# A nanobody against a bacterial v-SNARE N-terminal domain

A lysine stood out at the centre of this helical site, surrounded in the starting model by polar groups from the nanobody. The target was a bacterial vesicle transport v-SNARE N-terminal domain-containing protein, and the binder was a 119-residue VHH. All structures and binding effects here were computed and would need confirmation by experiment.

Target sequence: MRTSGFTGIPGDNAMSIRTIAKDLYRLRREVEQLEKEIRTVPVEKQEEVKTRLRKQRAELERVQRMLDGAKEKPAYRIPR

Starting nanobody: QVKLQESGGGLVQPGGSLRLSCASSVPVSRIYIMGWYRQAPGKQRELVAGILSDGATNYADSVKGRFTISRDDAKNTVFLQMNSLTTEDTAVYYCNADAILGGGLYDYWGQGTQVTVSS

Backbone model:
Amino acid sequence: MRTSGFTGIPGDNAMSIRTIAKDLYRLRREVEQLEKEIRTVPVEKQEEVKTRLRKQRAELERVQRMLDGAKEKPAYRIPR
Amino acid sequence: QVKLQESGGGLVQPGGSLRLSCASSVPVSRIYIMGWYRQAPGKQRELVAGILSDGATNYADSVKGRFTISRDDAKNTVFLQMNSLTTEDTAVYYCNADAILGGGLYDYWGQGTQVTVSS
């Protein structure tokens, strides 16, 4: 059950934000390594590297959304 | 959504040349990776040539020196110049693009164009 009562406090929330930020940094480095790797792999391996890159970028996007949601102030949303 | 449309395939004699085109619905200079794949009957699809957004290219060993991938940003088109064709080059050729949208990487494919090398 997620609730809207999270504004204000919590040492737990601050710890979660720090943990999420560390994960985000690690994922960015992993994506950067895959982007370097794709430039040098044999053509026969390129699709394998692209598949890993797609997975890691999807995870990066998911973790970025977790960080955005863990901040107390919601990010301004683009109007419809 | 990226839409890709191939053209330029056909029947050609061994030793001949063809130039394939892949028109993109979005600027090709902003697509992360584009490439040409081919698939002969009964075989797995294979990458033949790729081009990154910064212009770096790579080629399968079987086509190095014969095929050239290039990009025309003004026409939103990627080309594959195919020279010194042999019957082993007979395949359906597909244009492929991987684009970064909203942080994720998504792949897109054309419908393919047939290349037949036969005497």
């Amino acid at each position: 059950m997620r609730t809207s009562g999270f504004t204000g406090i919590p040492g737990d929330n601050a710890m979660s934000i720090r943990t999420i930020a560390k994960d985000l940094y690690r994922l960015r480095r992993e994506v950067e390594q895959l982007e370097k790797e794709i430039r040098t792999v044999p053509v026969e391996k390129q699709e394998e590297v692209k598949t890993r890159l797609r997975k890691q970028r999807a995870e990066l996007e998911r973790v970025q959304r977790m960080l955005d949601g863990a901040k107390e102030k919601p990010a301004y949303r683009i109007p419809r | 959504q990226v839409k890709l449309q191939e053209s330029g395939g056909g029947l050609v004699q061994p030793g001949g040349s063809l130039r394939l085109s892949c028109a993109s619905s979005v600027p090709v200079s902003r697509i992360y990776i584009m490439g040409w794949y081919r698939q002969a009957p009964g075989k797995q699809r294979e990458l033949v040539a790729g081009i990154l957004s910064d212009g770096a290219t790579n080629y399968a060993d079987s086509v190095k020196g014969r095929f050239t991938i290039s990009r025309d940003d003004a026409k939103n088109t990627v080309f594959l110049q195919m020279n010194s064709l042999t019957t082993e080059d007979t395949a359906v050729y597909y244009c492929n693009a991987d684009a970064i949208l909203g942080g994720g990487l998504y792949d897109y494919w054309g419908q393919g164009t047939q290349v037949t090398v036969s005497s």

Numbering runs sequentially along each chain, without an antibody scheme. The central lysine, target Lys50, formed hydrogen bonds with binder Tyr37 and Asn96 and a salt bridge with binder Asp98. On one side, the binder's CDR3 lay along target Leu53, Arg54 and Arg57. On the other, CDR1, CDR2 and the framework covered target Glu35, Ile38, Arg39, Val43 and Gln46.

Each trial was compared with the reference, meaning the best design up to that point, initially the starting nanobody.

## The CDR2 and CDR3 edges

Trial 1 made the binder replacement Gly104→Asp, which was predicted to impair engagement with the target. The glycine had only grazed target Arg57 and Glu61, and the variant could not be placed reliably. A carboxylate might have paired with Arg57, but repulsion from Glu61 may have counted for more.

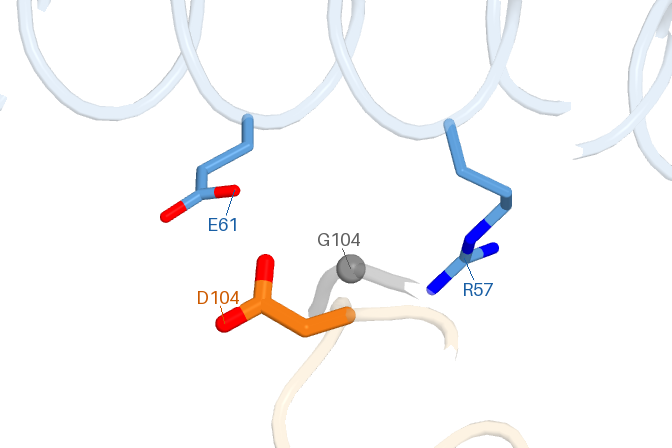
Gly104→Asp beside target Arg57 and Glu61, with the old side chain in gray, the new one in orange and target residues in blue. Here and below, any dashes link polar atoms that lie close in one sampled model; a bond that most other predictions lack is treated as absent in the text.

Carrying Leu52→Asp + Asn58→Phe, the binder in trial 2 was predicted to bind far worse than the reference. Its Leu52 had rested against target Arg39, and its Asn58 against Val43. Both replacements looked chemically reasonable, an acid near an arginine and a ring near a valine, yet no dependable binding geometry emerged. Lost nonpolar contact at 52 or crowding at 58 could have been responsible.

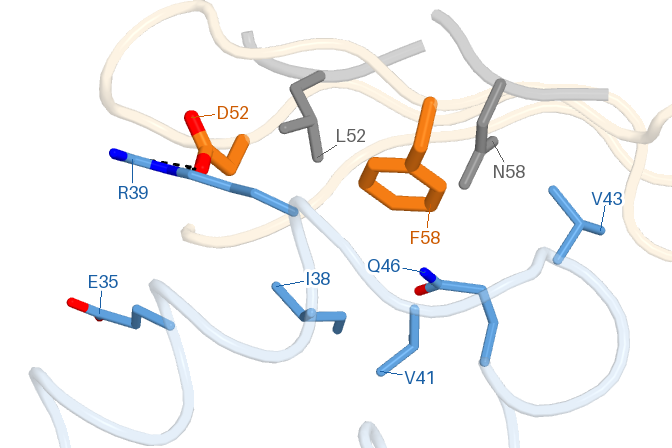
Leu52→Asp + Asn58→Phe with target Glu35, Ile38, Arg39, Val41, Val43 and Gln46.

In trial 3, the binder bearing Asp54→Glu + Gly103→Arg was expected to engage less tightly than the reference. Binder Asp54 had formed a salt bridge with target Arg39, and the Gly103 backbone had hydrogen-bonded to target Arg57. The variant's placement was uncertain. The longer acid may have fitted its bridge poorly, or the new arginine may have disturbed the loop beside the like-charged Arg57.

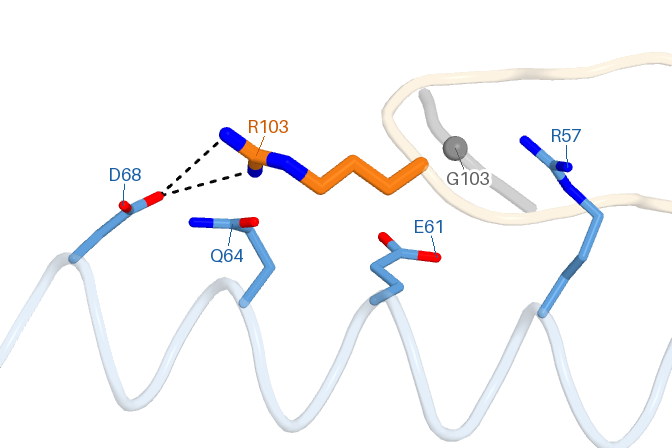
Gly103→Arg with target Arg57, Glu61, Gln64 and Asp68.

Trial 4 introduced Tyr59→Lys, which left predicted binding about as it was. Old and new side chains alike only brushed target Val43, so this binder position probably contributed little. The replacement was not kept.

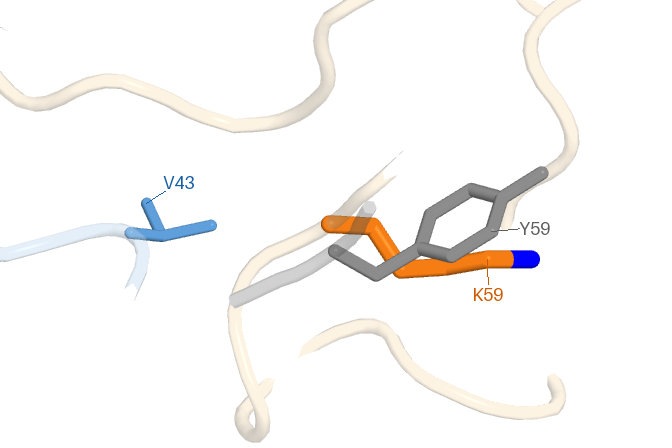
Tyr59→Lys near target Val43.

With Tyr106→Trp in trial 5, the binder's engagement was likely to be impaired. The tyrosine had made only glancing contact with target Glu61, and the tryptophan variant gave no trustworthy complex. So marginal a contact did not explain the loss, although the larger ring may have altered the shape of CDR3.

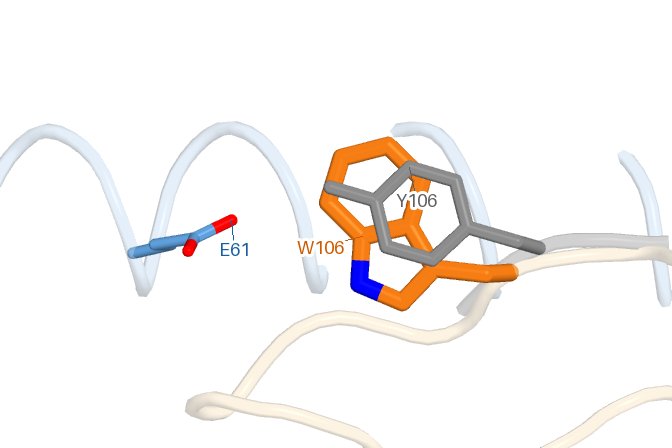
Tyr106→Trp near target Glu61.

## CDR3 along the helix from Lys50 to Glu61

Carrying Asn96→Arg, the trial 6 binder was computed to bind far worse than the reference. Binder Asn96 had hydrogen-bonded to target Lys50, and without it the complex could not be modelled with confidence. Arginine cannot accept a hydrogen bond from lysine through its side chain, and it probably brought unwelcome positive charge close to Lys50 and Arg54.

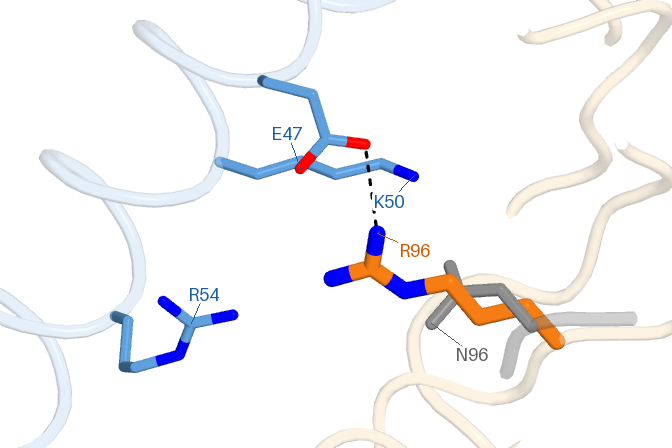
Asn96→Arg with target Glu47, Lys50 and Arg54.

The binder bearing Asp98→Trp in trial 7 was predicted to hold the target far less tightly. Its Asp98 had lain against target Lys50 and formed salt bridges with both Lys50 and Arg54. No reliable arrangement was found for the variant, presumably because a bulky neutral ring had displaced the charge that tied those basic residues to CDR3.

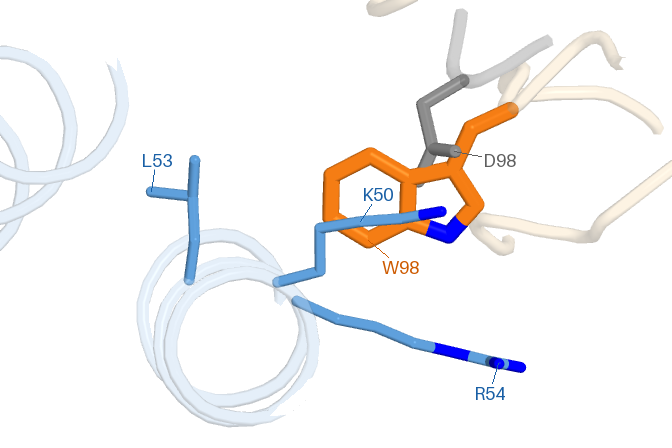
Asp98→Trp with target Lys50, Leu53 and Arg54.

The modelled effect of Gly104→Leu in trial 8 was to strengthen binding. Where glycine had hardly reached the target, leucine settled against its Ala58 and Glu61. Elsewhere, binder Tyr37 gained close contact with target Glu47, while binder Asp107 drew away from target Arg54. Together with trial 1, this suggested that position 104 had room for a side chain but preferred a nonpolar one, able to cover the alanine and the glutamate's carbon stem. The variant became the reference.

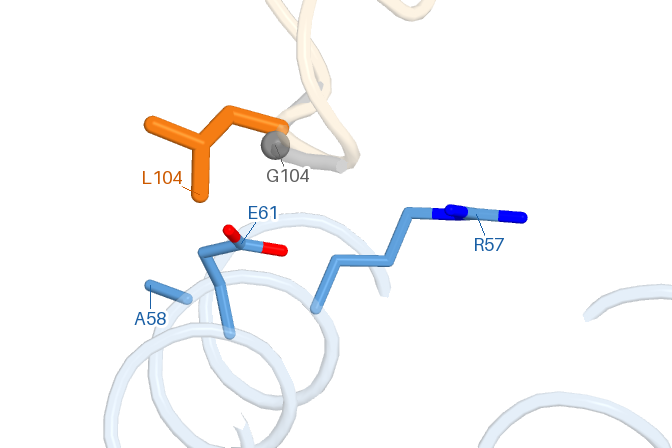
Gly104→Leu with target Arg57, Ala58 and Glu61.

Trial 9 added Gly102→Arg + Asp107→Glu, and engagement was predicted to be enhanced. Binder Asp107 had by then only skimmed target Arg54, whereas the longer glutamate formed salt bridges with Lys50 and Arg54, despite approaching the like-charged target Glu47. Binder Arg102, like the glycine before it, scarcely met target Glu61. The contacts pointed to the glutamate's extra reach, but neither replacement was tested alone. Both were carried forward.

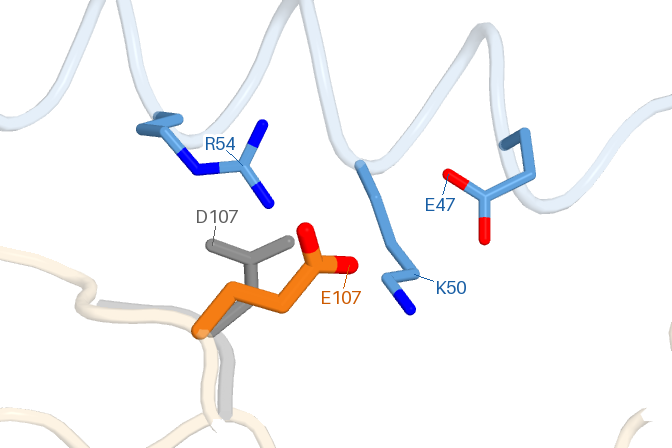
Asp107→Glu with target Glu47, Lys50 and Arg54.

## The surface around Ile38 and Leu53, and the periphery

Carrying Leu52→Phe, the binder in trial 10 was expected to bind better than the reference. Leucine had contacted target Arg39, and phenylalanine kept that contact while extending to Ile38. A broad ring can lie along an arginine and cover a neighbouring aliphatic side chain, which plausibly explained the gain. This was also consistent with trial 2, where the pair that included an acid here had fared badly. Phe52 joined the reference.

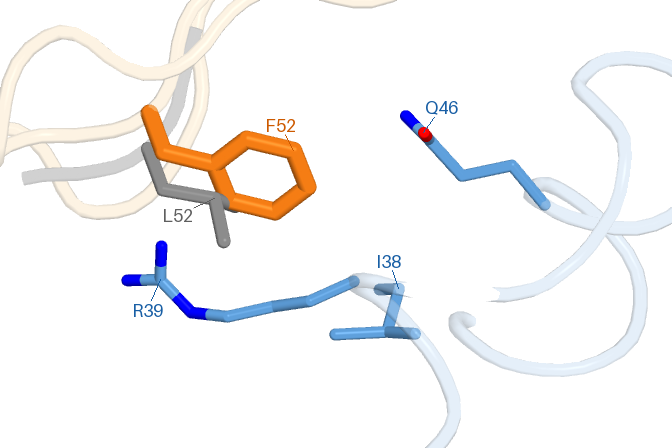
Leu52→Phe with target Ile38, Arg39 and Gln46.

In trial 11, the binder bearing Ile100→Tyr + Leu105→Phe was predicted to engage far less tightly. Its Ile100 had leaned on target Arg57, and its Leu105 on Leu53 and Arg54. The variant had no convincing position on the target. These snug aliphatic contacts may have left no room for rigid rings, though either replacement could have caused the loss.

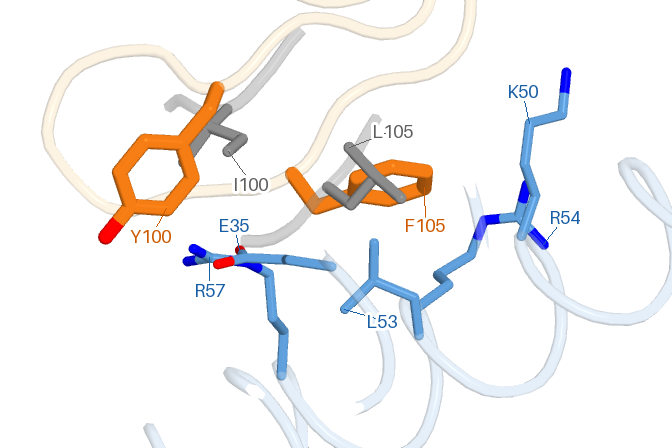
Ile100→Tyr + Leu105→Phe, laid onto the earlier design's pose, with target Glu35, Lys50, Leu53, Arg54 and Arg57.

Trial 12 made Tyr32→Arg, which greatly weakened predicted binding. The binder's tyrosine had covered target Leu53, and the arginine variant could not be positioned with any certainty. A flexible, charged side chain was probably a poor substitute for a ring on this nonpolar patch, even with target Glu35 nearby.

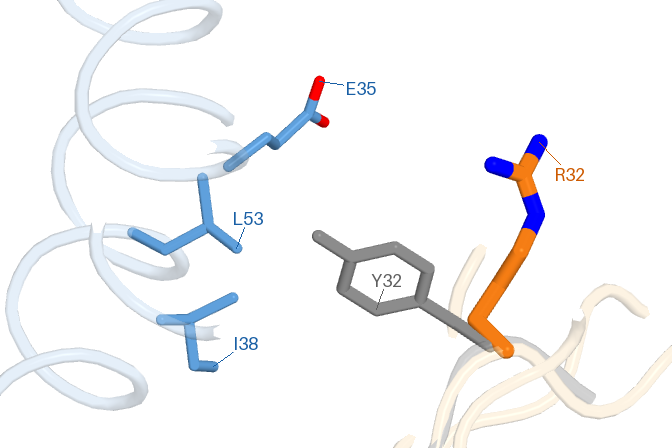
Tyr32→Arg, laid onto the earlier design's pose, with target Glu35, Ile38 and Leu53.

With Asn58→Arg in trial 13, engagement was likely to be preserved. The binder's asparagine had touched target Val43 and by this stage also hydrogen-bonded to Gln46. Arginine retained the Val43 contact but bonded instead to the target backbone at Ile38, Arg39 and Val41. The exchange appeared roughly even, and Asn58 stayed.

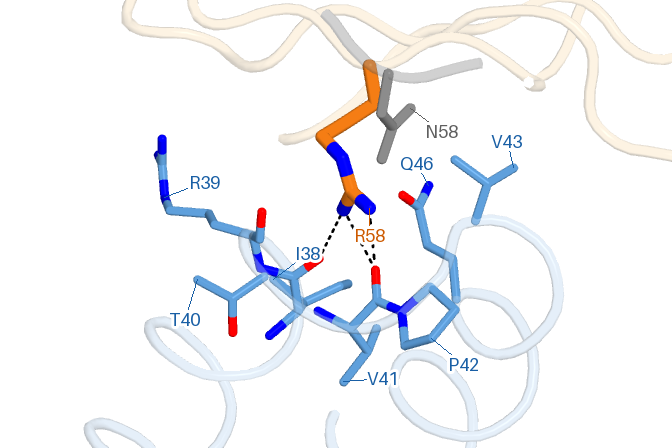
Asn58→Arg with target Ile38, Arg39, Thr40, Val41, Pro42, Val43 and Gln46.

Carrying Arg30→Ser, the trial 14 binder was computed to bind much like the reference. Neither residue at this CDR1 position made lasting contact with the target, which fitted the neutral result. The replacement was not adopted.

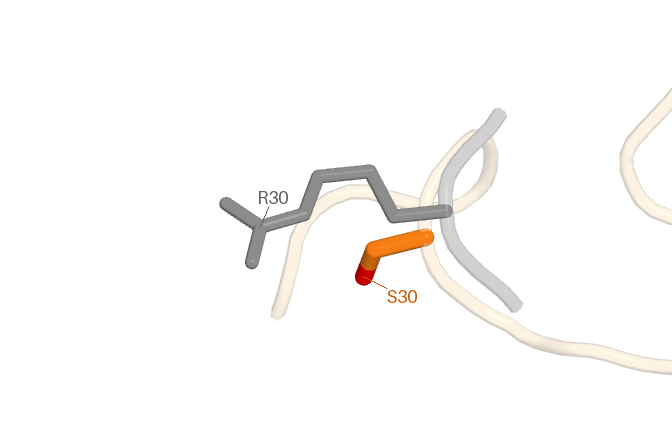
Arg30→Ser, with no target residue close enough to be drawn.

The binder bearing Tyr106→Glu in trial 15 was expected to engage about as tightly as the reference. Its Tyr106 no longer met the target consistently, and neither did the glutamate. The earlier loss with tryptophan thus seemed unlikely to reflect a need for tyrosine, although that trial had used a different reference. Tyr106 remained.

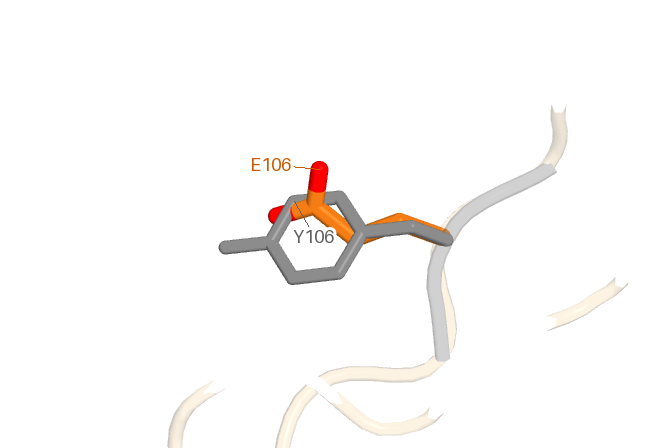
Tyr106→Glu, with no target residue close enough to be drawn.

Trial 16 combined Tyr32→Phe + Ile33→Leu, and the predicted effect was stronger binding. Binder Phe32 contacted target Glu35 and Ile38 as well as Leu53, which the tyrosine had covered. Binder Ile33 had sat against target Ile38 and Lys50, but Leu33 only lightly touched these and Gln46. Dropping the hydroxyl may have let the ring settle deeper, or the leucine may have made room for it. The two were not separated, and both were kept.

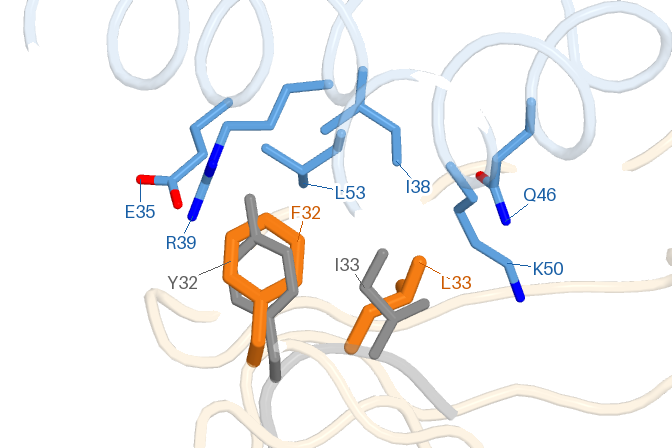
Tyr32→Phe + Ile33→Leu with target Glu35, Ile38, Arg39, Gln46, Lys50 and Leu53.

## The whole interface

The best design overall came from trial 16 and carried Tyr32→Phe + Ile33→Leu + Leu52→Phe + Gly102→Arg + Gly104→Leu + Asp107→Glu. It was predicted to bind far better than the starting nanobody, with a confidently modelled interface.

Final nanobody: QVKLQESGGGLVQPGGSLRLSCASSVPVSRIFLMGWYRQAPGKQRELVAGIFSDGATNYADSVKGRFTISRDDAKNTVFLQMNSLTTEDTAVYYCNADAILRGLLYEYWGQGTQVTVSS

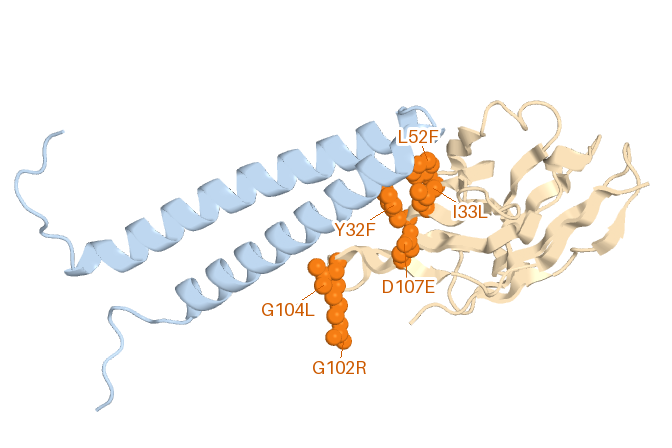
The final complex, with the target in pale blue, the binder in pale orange and side chains that differ from the start as orange spheres.

The predictions favored an acidic, hydrogen-bonding centre facing target Lys50 and Arg54, supplied by binder Asp98, Glu107, Asn96 and Tyr37. Around it they favored nonpolar cover: rings at binder 32 and 52 over target Leu53, Ile38 and Arg39, and aliphatic side chains at 100, 104 and 105 along the helix from Leu53 to Glu61. The best model also retained binder Asp54 against target Arg39 and the Gly103 backbone bond to Arg57. Binder positions 30, 58 and 59 tolerated the single replacements tried, and 106 tolerated glutamate.

They disfavored arginine at binder 32 or 96, tryptophan at 98 or 106, and aspartate at 104. Rings at both 100 and 105, Asp52 with Phe58, and Glu54 with Arg103 were disfavored as pairs.